# Designing a minibinder against a DUF177 protein

The target is a DUF177 domain-containing protein from Actinomycetota.

Target sequence: MMSSPQTRALRINMVELLRHPGRGRTIEQEISAEDLGCQLGPGQFEIAGNVVVGVTAVAATDDIAVSGLVAIPWSGECRRCLKAISGVRNVDFDERFAPARDRDRLSSVDSELSLVEGDQIDLVEPIRETVMIETPTSVLCSDGCKGICDVCGVDRNEASCECVVVVRDERWAALDDLQLDD

Starting binder: VKKKKYKKKAKKLERKLKFALTKIIIYYNKYKKNHSKTHKDYLKYYIERFIEYLIKYIFVIKKLAA

Every structure and binding effect described here is computed, and none is measured.

## 1. F19E

What verdict would you give F19E, in the binder's first helix, for binding the target?

Result: Neutral; predicted binding is flat, and the starting design stays.

Binder Phe19 rests against target Leu175 and Leu178, while the glutamate lies against Leu178 and Leu180. Binder Lys16 and Lys23 lose salt bridges, but Lys12 gains a hydrogen bond to the backbone of target Asp182. This stretch of the target seems able to trade contacts without needing the aromatic ring.

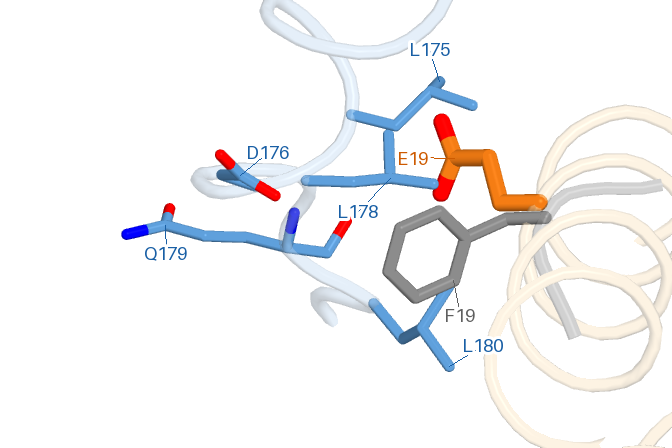
F19E near target Leu175, Asp176, Leu178 and Leu180, with the old side chain gray, the new one orange and target residues blue. In every panel, a dashed line is a polar contact in that particular model; the text counts only contacts that most of the models share.

## 2. K2E

True or false: the K2E mutant is predicted to bind less tightly than the best design so far?

Result: True, and by a wide margin. The substitution is dropped.

Binder Lys2, at the start of the first helix, forms a salt bridge with target Glu95. With glutamate there, no reliable bound arrangement emerges. A likely cause is repulsion, since the substitution puts one acid beside another.

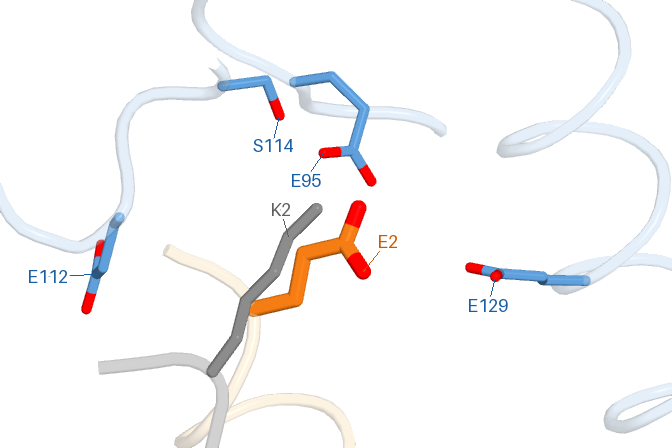
K2E with target Glu95, Glu112, Ser114 and Glu129.

## 3. K23V

Would you estimate that K23V improves, impairs or maintains binding?

Result: It likely maintains predicted binding, and is not carried forward.

In the first helix, binder Lys23 pairs with target Asp176 but also sits near the like charge of Arg168. Valine gives up both the attraction and the repulsion and leans on target Trp172 instead. These changes may roughly cancel.

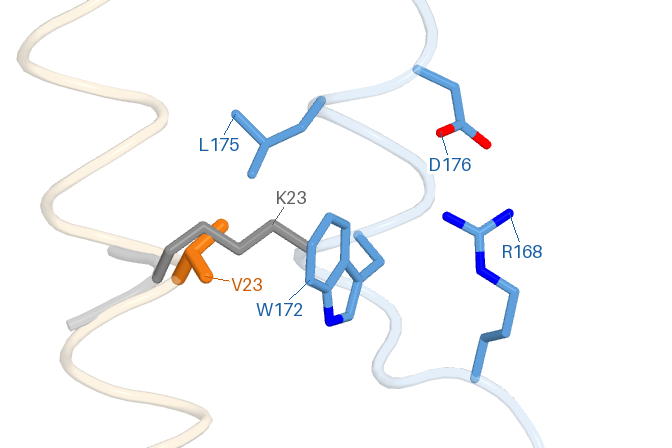
K23V with target Arg168, Trp172, Leu175 and Asp176.

## 4. K9Q, E48D and Y53K

How would you judge K9Q, E48D and Y53K together?

Result: Strongly unfavorable; predicted binding falls steeply, and none is kept.

Beforehand, binder Lys9 in the first helix lies against target Ile133 and forms a salt bridge with Glu134. In the second helix, Glu48 meets target Gly43, close to the like-charged Glu77, and Tyr53 covers target Thr137. The mutant cannot be placed on the target with confidence. Losing a charge pair or an aromatic surface could matter, but no single substitution can be blamed.

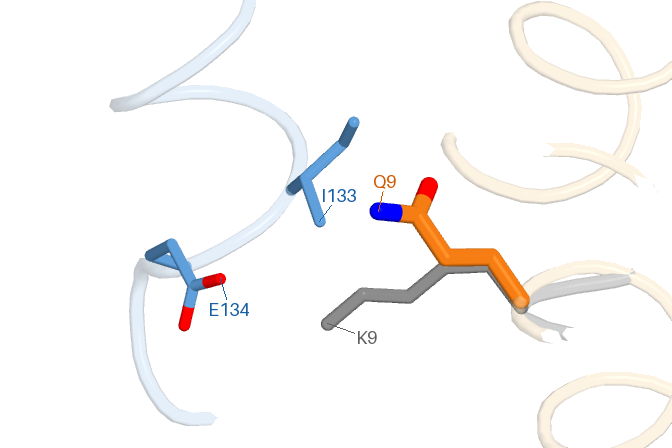
K9Q with target Ile133 and Glu134, the mutant laid onto the earlier design's pose.

## 5. K56N

True or false: K56N weakens predicted binding relative to the best design so far?

Result: True, it is expected to bind far less tightly, so Lys56 stays.

From the second helix, binder Lys56 hydrogen-bonds to the backbone of target Met132 and Thr135 and runs alongside Thr137. The asparagine mutant has no dependable binding mode. Asparagine can also donate hydrogen bonds, but it is short and uncharged, which suggests that this site needs lysine's reach, its charge or both.

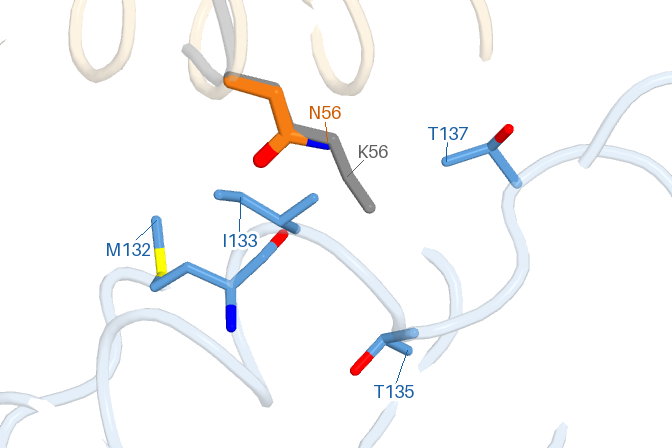
K56N with target Met132, Ile133, Thr135 and Thr137, the mutant laid onto the earlier design's pose.

## 6. H39R, I55S and K63E

Do H39R, I55S and K63E, all in the second helix, improve, impair or maintain binding?

Result: They likely impair it severely in the prediction, and are discarded.

Binder His39 hydrogen-bonds to the backbone of target Asp150, Ile55 grazes target Gly41, Gln44 and Met132, and Lys63 forms salt bridges with target Glu125 and Glu129. The mutant yields no trustworthy complex. Placing an acid between those glutamates is a plausible cause, although the other substitutions may contribute.

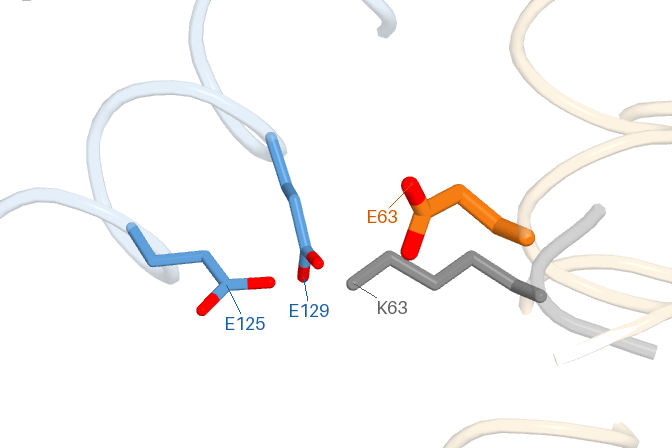
K63E with target Glu125 and Glu129.

## 7. E52Q

What is your verdict on E52Q, in the middle of the second helix?

Result: Favorable; predicted binding goes up, and this mutant becomes the best design so far.

Like the glutamate, binder Gln52 hydrogen-bonds to the backbone of target Phe45 and lies against Thr137, though it lets go of Gln44. Elsewhere, binder Ile55 meets target Leu40 and Lys2 gains a salt bridge with target Glu129, while Tyr42 loses a hydrogen bond. The amide probably helps by keeping the shape and hydrogen bonding while removing a negative charge from beside an acidic target.

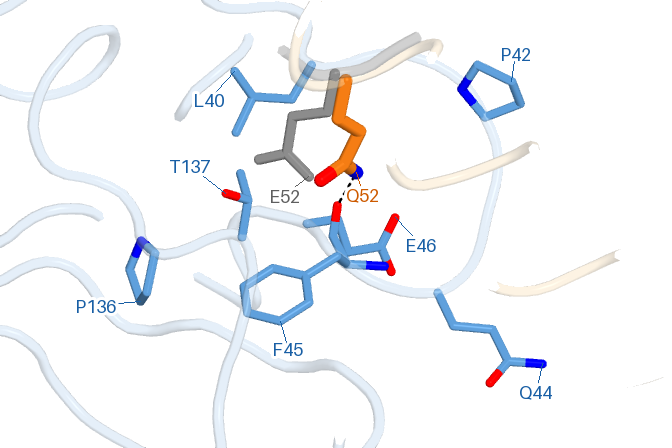
E52Q with target Leu40, Pro42, Gln44, Phe45, Glu46 and Thr137.

## 8. Y27R

True or false: adding Y27R gives a lower predicted affinity than the best design so far?

Result: False; computed binding is roughly equal, and Tyr27 is retained.

Binder Tyr27, in the first helix, only brushes target Asp150. Arginine forms a salt bridge with it, but binder His39 loses its hydrogen bond to the same residue's backbone. One interaction seems to replace another, so a new salt bridge need not be a net gain.

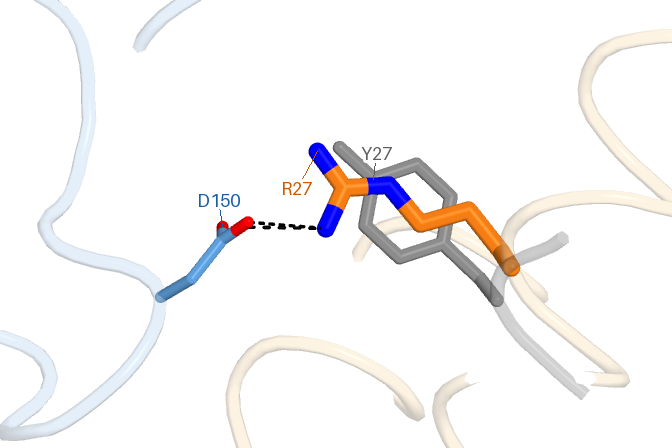
Y27R with target Asp150.

## 9. D41E

Would you expect D41E to improve, impair or maintain binding?

Result: It likely impairs predicted binding, and is set aside.

Either acid at this position in the second helix makes only glancing contact with target Leu82. Farther along, target Leu40 exchanges binder Ile55 for Gln52 as its partner. That hints at a small shift in the interface, but the local contacts do not explain the loss.

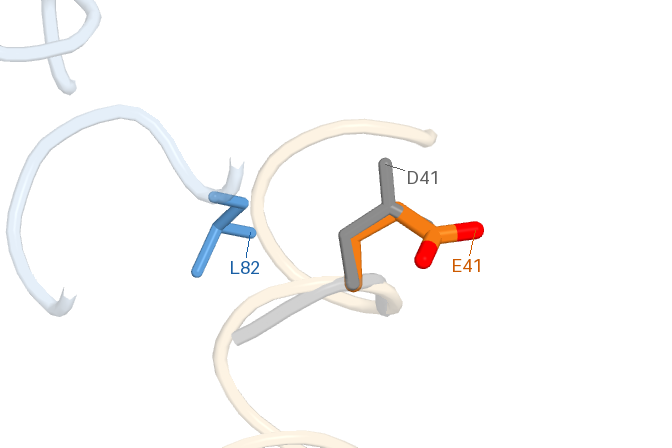
D41E with target Leu82.

## 10. Y6K, K16L and R49E

What verdict would you give the combination of Y6K, K16L and R49E?

Result: Strongly unfavorable; computed binding drops sharply, and all are rejected.

In the first helix, binder Tyr6 hydrogen-bonds to target Glu129 and covers Ile133; lysine makes a salt bridge with Glu129 but leaves Ile133. Leu16 trades the old lysine's polar links to target Asp181 and Asp182 for contact with Thr137 and Leu180. In the second helix, Glu49 meets target Gln44, abandoning the arginine's hold on Phe45 and the Thr137 backbone.

The binder also shifts position. Its reduced positive charge may contribute to the decline, but the individual effects cannot be separated.

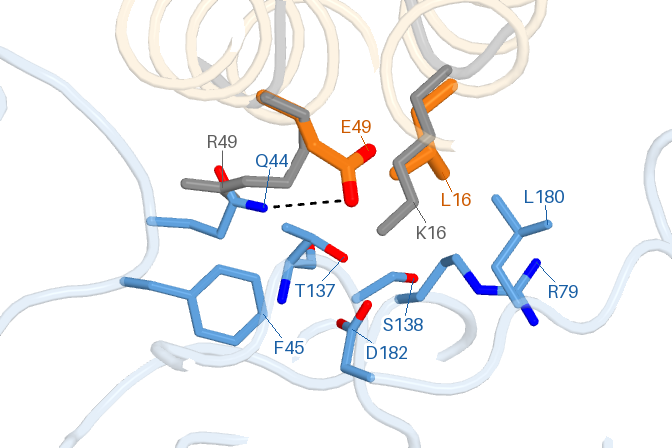
K16L and R49E with target Gln44, Phe45, Arg79, Thr137, Leu180 and Asp182.

## 11. R15A, F59Y and V60A

True or false: the mutant carrying R15A, F59Y and V60A is predicted to bind less tightly than the best design so far?

Result: False; predicted binding is about level, and the substitutions are not adopted.

Binder position 15, in the first helix, has no lasting target contact as either residue. In the second helix, Tyr59 keeps the phenylalanine's contacts with target Glu129, Met132 and Ile133 and adds Arg128. Ala60 loses only a faint touch on target Ile133. Polar contacts rearrange elsewhere, but the preserved ring may be why little changes overall.

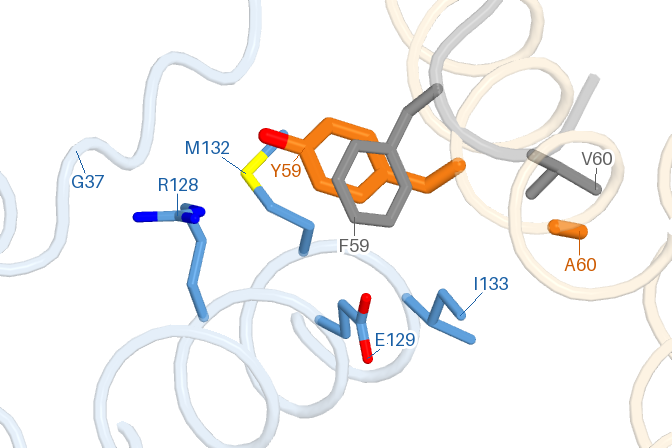
F59Y and V60A with target Arg128, Glu129, Met132 and Ile133.

## 12. K44G

Is K44G likely to improve, impair or maintain binding?

Result: It likely impairs it; predicted affinity falls, and the lysine stays.

Binder Lys44 just skims target Gln44. Glycine makes no stable contact, and binder Ile55 parts from target Leu40. So little direct contact is lost that the cause may be indirect: glycine tends to loosen a helix such as this second one, and the substitution also removes a positive charge.

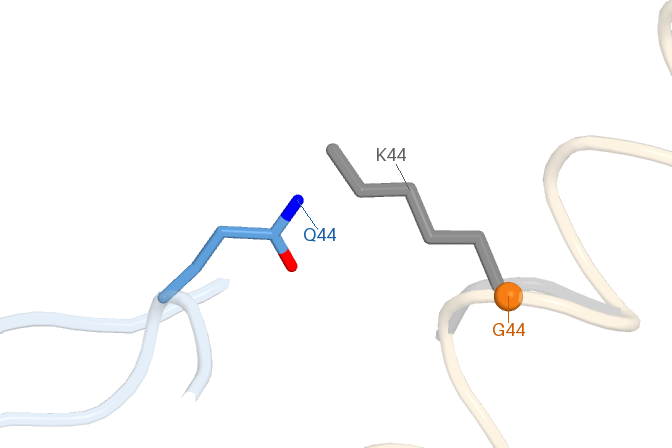
K44G in the binder, with target Gln44.

## 13. K30H, H39G and Q52D

How would you rate K30H, H39G and Q52D together?

Result: Strongly unfavorable; modelled binding is much weaker, and none is carried forward.

Target Asp150 loses both its salt bridge with binder Lys30, in the first helix, and its backbone hydrogen bond with binder His39. Binder Asp52 lies against target Gly43 and Gln44, without glutamine's hydrogen bond to Phe45 or its contact with Thr137. A shorter, acidic residue being unwelcome would fit the E52Q result, but the losses at Asp150 could matter as much.

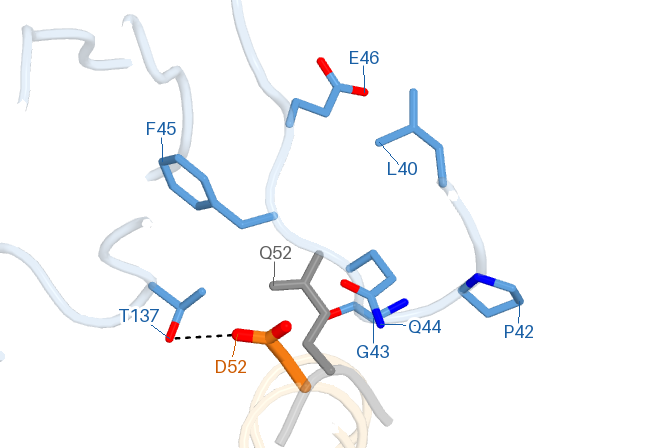
Q52D with target Leu40, Gly43, Gln44, Phe45 and Thr137.

## 14. S36R

True or false: S36R lowers predicted affinity compared with the best design so far?

Result: False; expected binding is much the same, and Ser36 remains.

Binder Ser36 sits in the loop between the helices, with no persistent target contact. Arginine reaches target Val151, lying against it and hydrogen-bonding to its backbone. Such peripheral contacts may be too exposed to water to repay the cost of pinning down a flexible side chain.

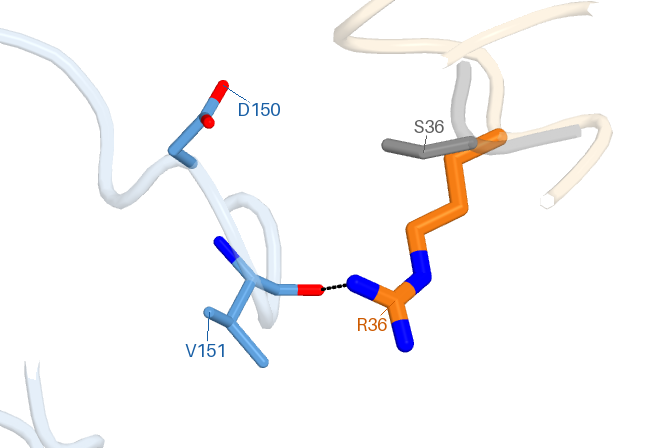
S36R with target Asp150 and Val151.

## 15. K2S

What is your estimate for K2S: does it improve, impair or maintain binding?

Result: It likely maintains predicted binding, and is not kept.

Serine gives up the salt bridges from binder Lys2 to target Glu95 and Glu129, and only grazes Glu112. The backbone of binder Val1 hydrogen-bonds to Glu95 instead, perhaps compensating. Taken with K2E, this suggests that avoiding a negative charge here matters more than supplying a positive one.

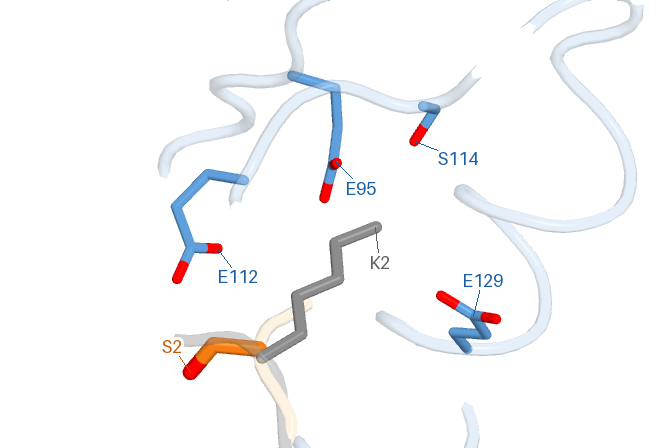
K2S with target Glu95, Glu112, Ser114 and Glu129.

## 16. I26E, Y45N and K63R

What verdict would you give I26E, Y45N and K63R in combination?

Result: Favorable; predicted binding rises, and this mutant becomes the best design so far.

In the first helix, binder Ile26 lies against target Trp172, whereas Glu26 sits near the like-charged Asp150. In the second, Asn45 keeps only a trace of the tyrosine's contact with target Glu77 and Leu82. Arg63 retains the salt bridge to target Glu129, swaps Glu125 for Glu95 and also meets Ile133.

The binder settles into a shifted position, with Lys9 paired to target Glu134. Arginine's broad charged tip suits the acidic patch, and the other changes look unhelpful locally, but the gain can be credited only to the whole set.

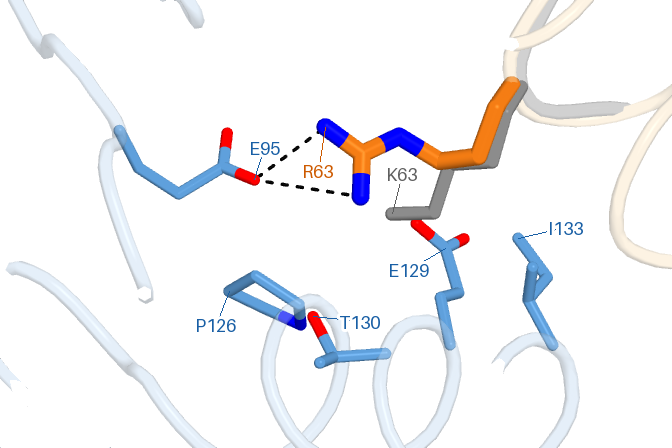
K63R with target Glu95, Glu129 and Ile133, the old binder laid onto the new pose.

## 17. Y46F

True or false: the Y46F mutant is expected to bind less tightly than the best design so far?

Result: True, far less tightly in the prediction, so Tyr46 stays.

Neither ring at this position in the second helix makes sustained contact with the target. Yet binder Lys5 loses its salt bridge to target Glu134, and Tyr53 its hydrogen bond to target Ser138, while other contacts form. The hydroxyl might support the binder's own structure, but the contacts do not account for so large a drop.

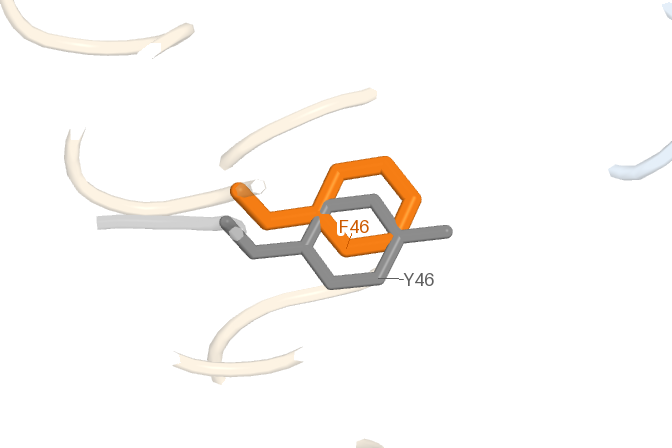
Y46F, with no target residue close enough to be drawn.

## What this target wants from a binder

The best design overall carries E52Q, I26E, Y45N and K63R. It is predicted to bind better than the starting design, with a confidently modelled interface.

Final binder: VKKKKYKKKAKKLERKLKFALTKIIEYYNKYKKNHSKTHKDYLKNYIERFIQYLIKYIFVIKRLAA

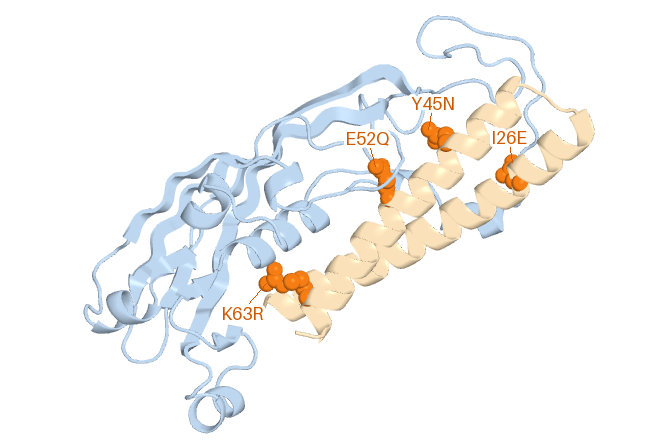
The final complex, with the target pale blue, the binder pale orange and the side chains that differ from the start as orange spheres.

The predictions favor a neutral amide at binder position 52, hydrogen-bonding to the backbone of target Gly41 and Phase45's loop, and a long, positive lysine at position 56, reaching target Thr135, Thr137 and Asp182. These have the clearest support from single substitutions.

Around them, the modelled interface pairs basic side chains with target acids: binder Lys2 and Arg63 with Glu95, Lys62 and Arg63 with Glu129, Lys5 and Lys9 with Glu134, Lys16 with Asp182, and Lys30 with Asp150. Aromatic binder residues supply the packing, with Tyr6 and Phe59 against target Ile133 and Tyr53 against target Thr137. Binder positions 19, 23, 27 and 36 tolerate the substitutions tried, and position 2 accepts serine.

The predictions argue against an acid at binder position 2 and, less certainly, at 49, 52 and 63, although acids are tolerated at 19 and 26. They also disfavor asparagine at 56, glycine at 44, glutamate in place of Asp41 and phenylalanine in place of Tyr46, so even residues with little or no target contact deserve care.